Nanobody mutations against an anti-sigma-B factor antagonist

The target is the anti-sigma-B factor antagonist of Actinomadura rubteroloni: MMLTMAAPATDPDPRLDTTMRVAPGDGETMHLAVHGELDLATWAAFRDLLVSVADLWPRVVIDASGLTFCDARGLAALVAGAVRAERRGGRITLAHLRPNVAKVLRLAGLDRRFGLLAQGLRP

The starting nanobody, numbered sequentially along its chain: EVQLVESGGGLVQAGGSLRLSCAASGSIFSIQLVGWYRQAPGKQRVVVASIEDDGSKTYSNSVKGRFTISRDNAKNTVYLQMNSLKPEDTAVYYCWLITSSFKIYWGQGTQVTVSS

Predicted complex (target, then binder):
């Protein structure tokens, strides 16, 4: 018999998903694909994940092609991860940002911190 | 809630072997990534091996060819077979697990000491 009707309530906010793949090579780069919205509802869990990932891998590349929205709390999550990575001599970079999210980061002065200039994203 | 319990550590002579186990219990939905890191006193954490949800395995260069990670889904257990051990492999070894719901869980660690 099935009690798993729709789903357990243990994951009630599916508006942000991640996929993780360790890059080929020396195993020191994590590719973290993000899909959905990074906002008040999702930022804290993402922050905690990203900080932990930065503790494990010295290089983290966030594929933001699926990131459709990011507000001030989303920015705070990204910064928390970047600060943790920098403390161990690592780095978090953002790739494939959509224009609306890239603009939010640029307006907040975070474009250099996440390597956006190397991606050809211009004001 | 997930709990991870490591076992299998100990003292071994250089050239020897150990098998670490990490048993996972609790509400485990979907595992994106599971693996091992080690940490020697005063050193940074180093991921030594991992398994992704598609079964892909990755090893650090320092352990390639000597260590093998595997998992037994029926027992919710991850193993690290460590062969040709060297004194530089001495560390506390921790298992860790990341779920699709953004949760990461850590084991308590098991000491591995390799004497010359």

All structures and binding effects here are model predictions, not experimental findings.

Do phenylalanine in place of Asp54 and leucine in place of Ile98 undermine what the starting nanobody, our parent sequence, does well? Result: Yes, predicted binding falls sharply. Position 54 in CDR2 only grazes the target's Arg21 either way, and position 98 in CDR3 still rests on the target's Met20. Losing a negative charge near arginine or reshaping a packed side chain could hurt, but the contacts do not explain the drop.

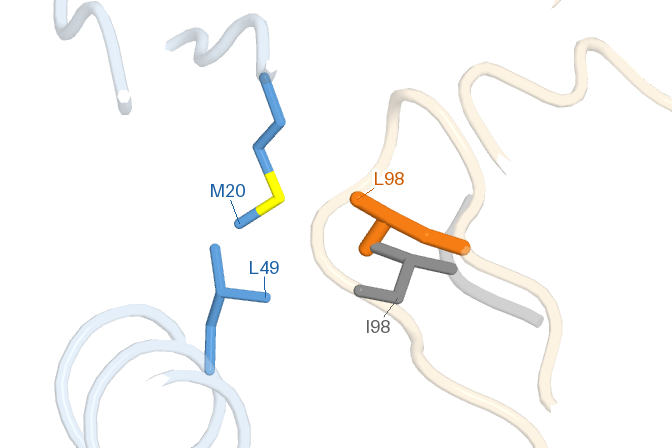
Leucine in place of Ile98 near the target's Met20 and Leu49, with the old side chain gray, the new one orange and target residues blue. Only one of the repeated predictions is pictured each time, with dashes for its possible hydrogen bonds; the text follows the consensus of the predictions, so the two can differ.

Would a design with leucine in place of Gln32 bind less well than the parent sequence? Result: Yes, far less well, by prediction. In CDR1, glutamine hydrogen-bonds to the target's Thr18 and to the strand backbone at Thr18 and Met20. Leucine has no polar group to do this and finds no lasting contact, which probably accounts for the loss. The binder's Phe102 also slips off the target's Leu16 and Asp17.

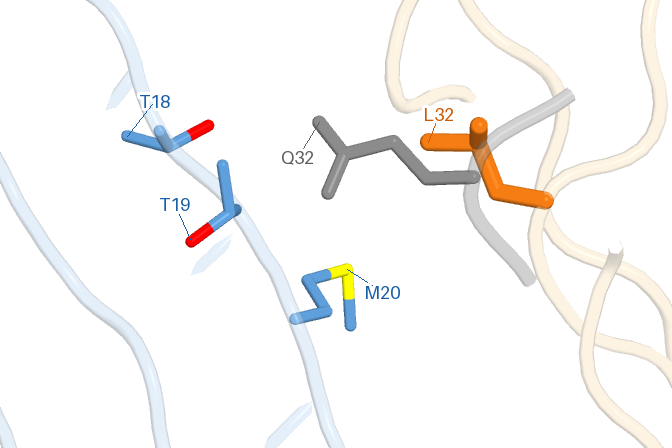
Leucine in place of Gln32, with the target's Thr18, Thr19 and Met20.

What is the likely effect of phenylalanine in place of both Leu33 and Tyr59, serine in place of Asp53, and tyrosine in place of Phe102? Result: Likely a large loss in binding. Phe33 trades the target's Trp57 for a patch around Met20, Tyr102 moves toward that same strand, and position 59 stays peripheral. Serine gives up the salt bridge to the target's Arg21, and the binder's Gln32 loses its bonds to the target backbone. These polar losses may outweigh the new packing, though no mutation is isolated.

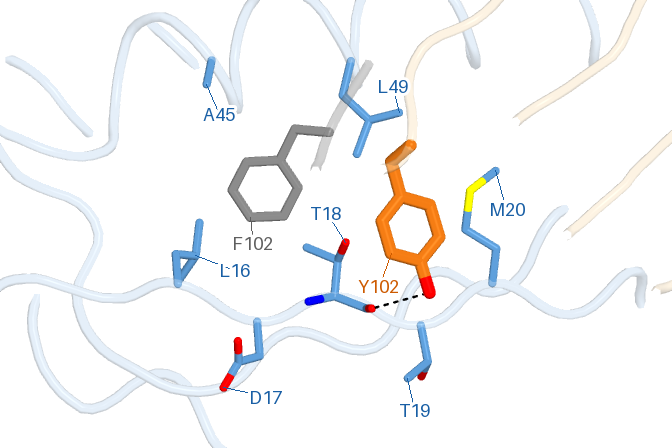
Tyrosine in place of Phe102, with the target's Leu16 through Met20, Ala45 and Leu49.

Is a design with arginine in place of Ser30 a weaker or stronger partner? Result: Apparently neither, in the prediction. Serine in this CDR1 position has no steady contact, and arginine merely brushes the target's Leu3 and Met5. The nanobody shifts and picks up packing near the target's N-terminus, without evident benefit. The parent sequence stays.

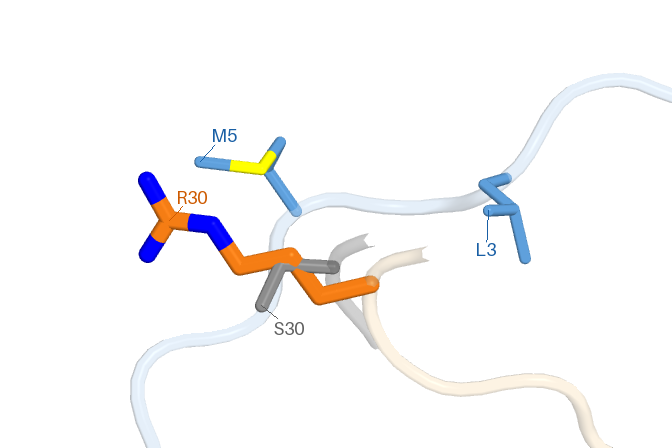
Arginine in place of Ser30, with the target's Leu3 and Met5.

Suppose we put arginine in place of both Gln32 and Ser101, lysine in place of Leu33, and glutamine in place of Asp53. Would that be an upgrade? Result: No, a severe predicted downgrade. No reliable binding arrangement emerges, so we can reason only from the old contacts. Ser101 has no steady partner, but the other mutations replace a hydrogen-bonding glutamine, a leucine against the target's Trp57 and an acid paired with its Arg21. Added positive charge near that arginine is plausibly unwelcome.

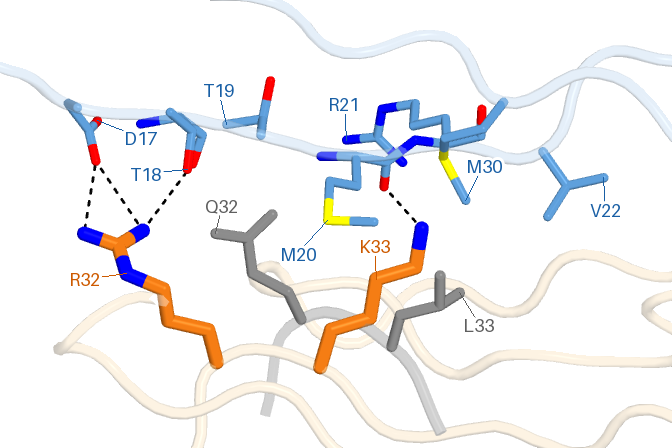
Arginine in place of Gln32 and lysine in place of Leu33, with the target's Asp17 through Val22 and Met30.

Do isoleucine in place of Thr58 and tryptophan in place of Tyr59 undermine the parent sequence? Result: Yes, predicted binding is weaker. Isoleucine sits against the target's Val22 as threonine does, and tryptophan, like tyrosine, only skims the target's loop from Gly25 to Gly27. The extra hydrophobic bulk in CDR2 finds no new partner, while the framework's Lys64 loses its hydrogen bond to the target's Gly25 backbone, a possible cause.

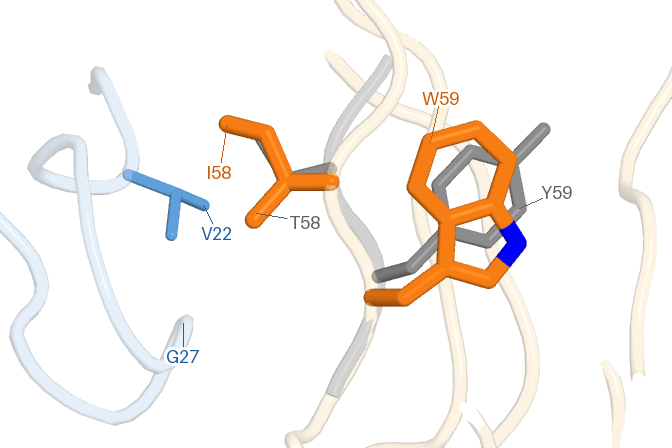
Isoleucine in place of Thr58 and tryptophan in place of Tyr59, with the target's Val22 and Gly27.

Would a design with serine in place of Gln32 and tryptophan in place of Glu52 bind less well? Result: Yes, much less well, the prediction says, and its placement on the target is uncertain. The original glutamate forms a salt bridge with the target's Arg21 and hydrogen-bonds to its Val22 backbone. Tryptophan has no charge to offer, and serine may be too short for glutamine's bonds along the same strand.

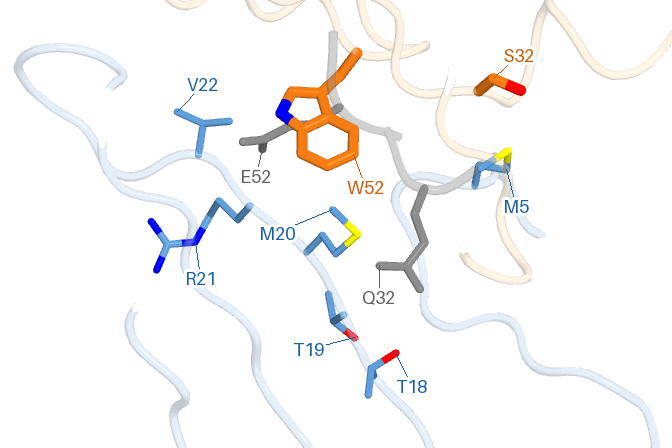
Tryptophan in place of Glu52 and serine in place of Gln32, with the target's Met5 and Thr18 through Val22.

What should we expect from glycine in place of Phe29 and leucine in place of Phe102? Result: Likely a gain in binding, and this design becomes the parent sequence. Position 29 holds no steady contact before or after. Leu102 keeps the target's Thr18 and Leu49 but covers less surface than phenylalanine, and the framework's Arg45 gains a salt bridge to the target's Asp55. Glycine may let CDR1 settle, or leucine may fit more comfortably; the pair cannot tell us which.

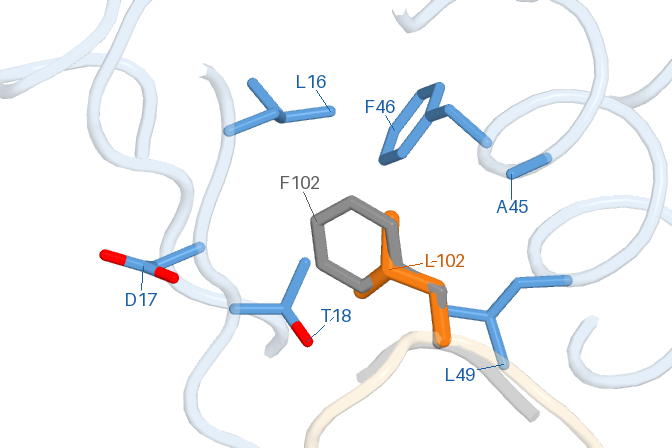
Leucine in place of Phe102, with the target's Leu16 through Thr18, Ala45, Phe46 and Leu49.

Do tyrosine in place of Ile31 and valine in place of Ile98 make a weaker or stronger partner? Result: Much weaker, the prediction suggests. Position 31 loses only a glancing touch on the target's Met2. Ile98 now spans the target's Met20 and Leu49, whereas the shorter valine reaches only Met20, perhaps leaving a gap between strand and helix. The salt bridge from the binder's Arg45 also disappears.

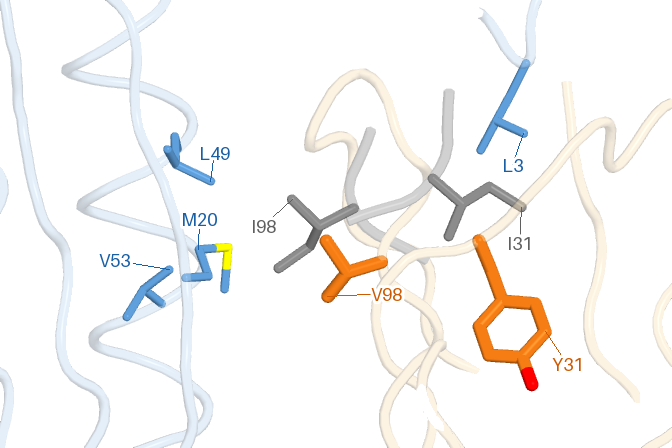
Valine in place of Ile98 and tyrosine in place of Ile31, with the target's Leu3, Met20, Leu49 and Val53.

Suppose we try valine in place of Ile31 and proline in place of Ile98. Is that an upgrade? Result: No, a steep computed downgrade. Val31 has no lasting contact, and Pro98 keeps the target's Met20 but loses Leu49. The nanobody shifts, and despite some new packing, its Leu102, Ile104 and Trp106 each lose a contact on the target's helix. Proline constrains the backbone and lacks an amide hydrogen, so it may distort CDR3.

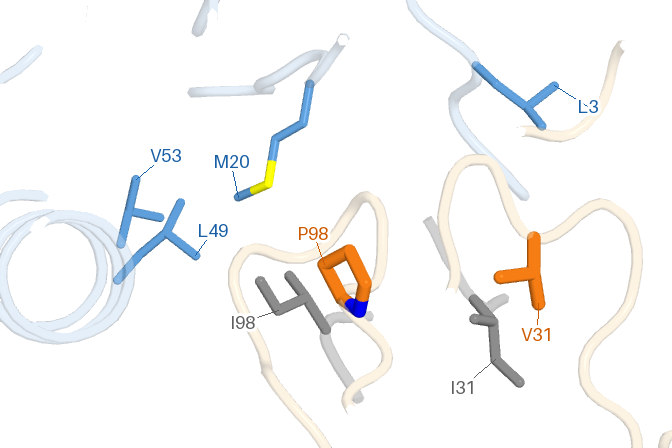
Proline in place of Ile98 and valine in place of Ile31, with the target's Leu3, Met20, Leu49 and Val53.

Do tryptophan in place of Ser30 and glutamate in place of Leu33 undermine the parent sequence? Result: Yes, heavily, by prediction, with no dependable placement on the target. Ser30 only skirts the target's Met2 and Met5, but Leu33 lies against its Trp57. A charge in that hydrophobic setting is the likelier problem, although the bulky tryptophan could contribute.

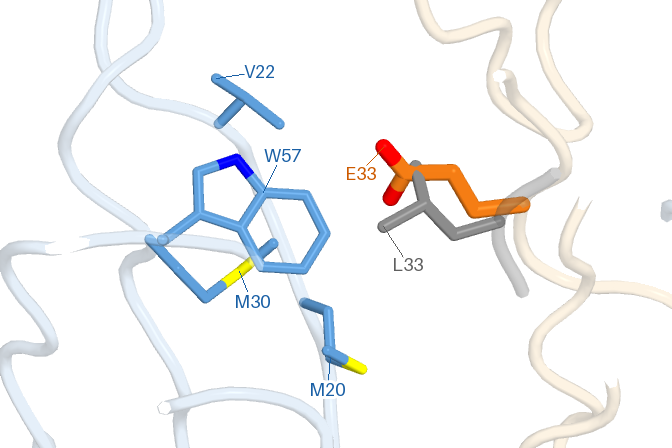
Glutamate in place of Leu33, laid onto the parent sequence's pose, with the target's Met20, Val22, Met30 and Trp57.

Would asparagine in place of Gly29 make the nanobody bind less well? Result: Yes, it is expected to bind less well. Neither residue has a steady target contact, yet the binder's Gln32 loses its bond to the target's Met20 backbone, and its Arg45 loses the salt bridge to Asp55. The effect seems indirect: glycine may permit a CDR1 shape that asparagine disfavors.

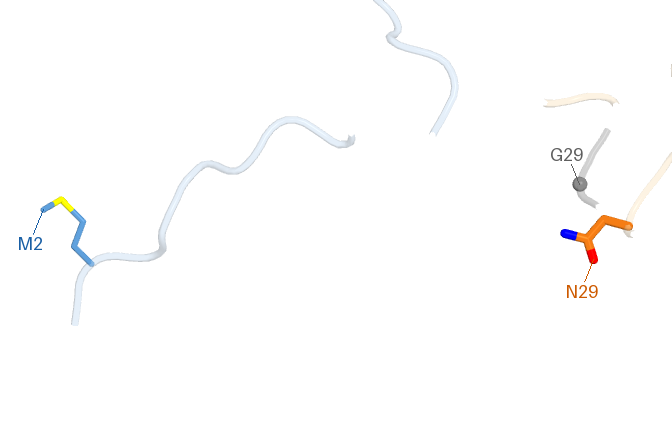
Asparagine in place of Gly29, with the target's Met2.

What is the likely effect of glycine in place of Ser50 and glutamate in place of Asp54? Result: Likely a major loss in binding. The original CDR2 residues lightly touch the target's Val22 and Arg21, respectively; the replacements hold neither, and the nanobody shifts. Such faint contacts hardly explain the loss, but keeping the negative charge at 54 is evidently not enough in this pairing.

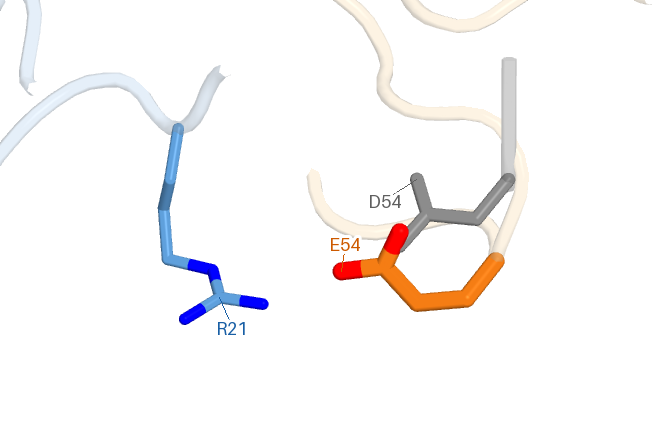
Glutamate in place of Asp54, with the target's Arg21.

Take valine in place of Ile31, leucine in place of Gln32, methionine in place of Leu33 and asparagine in place of Ser100. Is this a weaker or stronger partner? Result: Weaker, as modelled. The nanobody shifts, with positions 31 and 100 remaining marginal. Met33 keeps the target's Trp57 and adds Met20, Val22 and Met30, while Leu32 still lies against Met20 but forfeits glutamine's hydrogen bonds. The broader packing may not repay that loss.

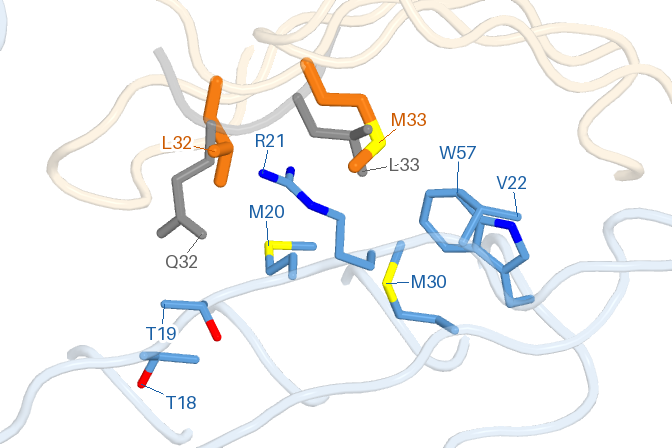
Methionine in place of Leu33 and leucine in place of Gln32, with the target's Thr18 through Val22, Met30 and Trp57.

Suppose we combine leucine in place of Gln32 with methionine in place of Leu102. Would that be an upgrade? Result: No, more of a wash in predicted binding, so the parent sequence stays. Leu32 again keeps packing on the target's Met20 without the hydrogen bonds. Met102 retains the target's Thr18 and Leu49 and extends to Leu16 and Phe46. Since Leu32 alone is costly in the starting nanobody, methionine may be compensating here.

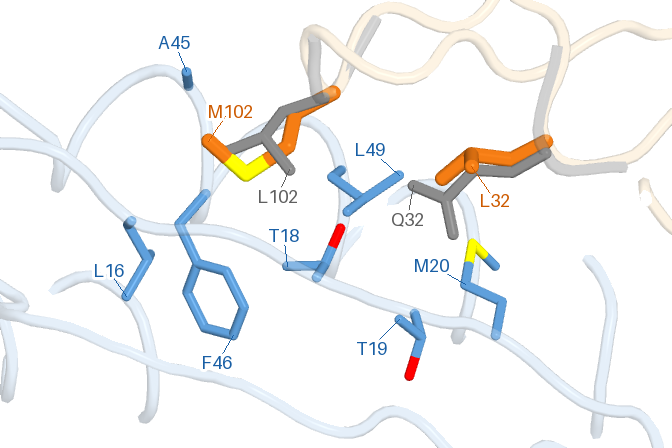
Methionine in place of Leu102 and leucine in place of Gln32, with the target's Leu16, Thr18 through Met20, Ala45, Phe46 and Leu49.

Does glutamine in place of Ser30 undermine the parent sequence? Result: No, it is predicted to keep pace, and it is not carried forward. Serine's faint contacts with the target's Met2 and Met5 vanish at no apparent cost. As with arginine earlier, this position seems to tolerate a longer polar side chain.

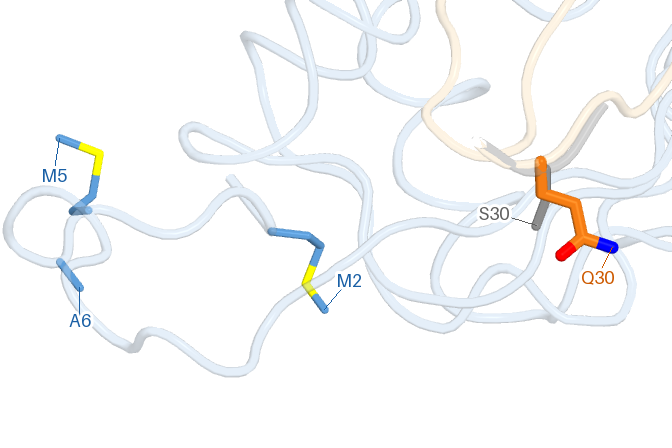
Glutamine in place of Ser30, with the target's Met2, Met5 and Ala6.

Would a design with isoleucine in place of Leu33 bind less well? Result: No, it is predicted to bind better and becomes the parent sequence. Isoleucine keeps leucine's contact with the target's Trp57 and adds Met20. The two side chains are equal in size and similarly hydrophobic, so branching closer to the backbone probably gives the better fit.

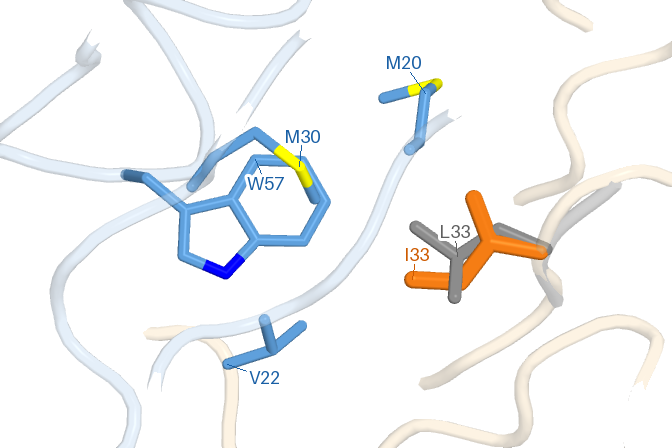
Isoleucine in place of Leu33, with the target's Met20, Val22, Met30 and Trp57.

What is the likely effect of arginine in place of Ser30, asparagine in place of Thr58, methionine in place of Leu102 and threonine in place of Ile104? Result: Likely a gain in binding, and all are carried forward. Position 30 has no steady contact either way, and position 58 stays against the target's Val22. Met102 adds the target's Leu16, Ala45 and Phe46 to leucine's contacts. Thr104 keeps isoleucine's packing on the target's Ser52, and its hydroxyl allows a hydrogen bond there too. These CDR3 changes are plausible contributors, but neither is tested alone.

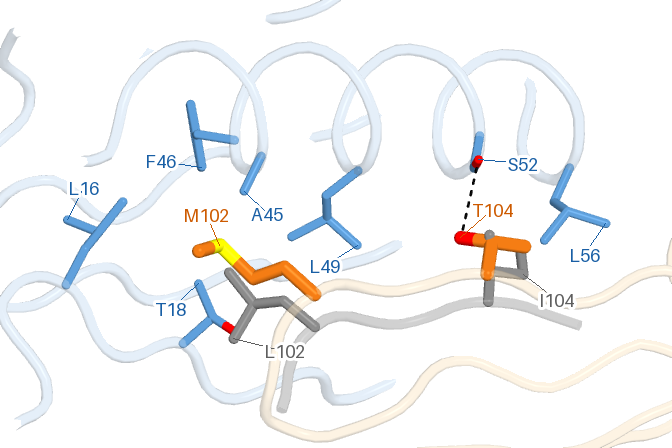
Methionine in place of Leu102 and threonine in place of Ile104, with the target's Leu16, Thr18, Ala45, Phe46, Leu49, Ser52 and Leu56.

That design is the best overall, with a confidently modelled interface and far better predicted binding than the start. It carries Gly29, Arg30, Ile33, Asn58, Met102 and Thr104: EVQLVESGGGLVQAGGSLRLSCAASGSIGRIQIVGWYRQAPGKQRVVVASIEDDGSKNYSNSVKGRFTISRDNAKNTVYLQMNSLKPEDTAVYYCWLITSSMKTYWGQGTQVTVSS

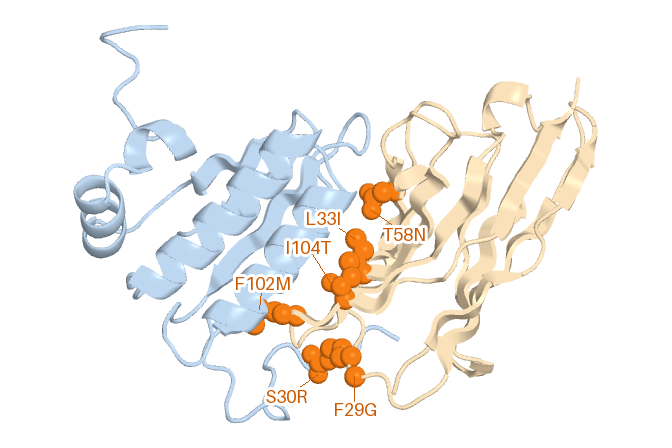
The final complex, with the target pale blue, the binder pale orange and side chains that differ from the start as orange spheres.

So what does this target want? Along its strand from Thr18 to Val22, the predictions favor polar partners: glutamine at binder position 32 to hydrogen-bond with the backbone, and the acidic Glu52, Asp53 and Asp54, which all end up paired with the target's Arg21.

Between that strand and the neighboring helix, they favor well-fitted aliphatic side chains. Isoleucine at 33 joins the target's Met20 and Trp57, isoleucine at 98 spans its Met20 and Leu49, and methionine at 102 reaches from its Leu16 to Leu49. A small hydroxyl side chain at 104 suits the target's Ser52. The binder's Tyr37, Val47, Trp96 and Trp106 cover the target's Leu56, while Gln44 and Arg45 hold its Arg88, although none of these is varied here. Away from direct contact, glycine is favored at 29, and position 30 accepts several polar residues.

The predictions argue against charge at 33, shortening or proline at 98, removing the acids facing the target's Arg21, and giving up Gln32's hydrogen bonds without compensation. Most of these warnings come from combined mutations, so they are less certain for any one position.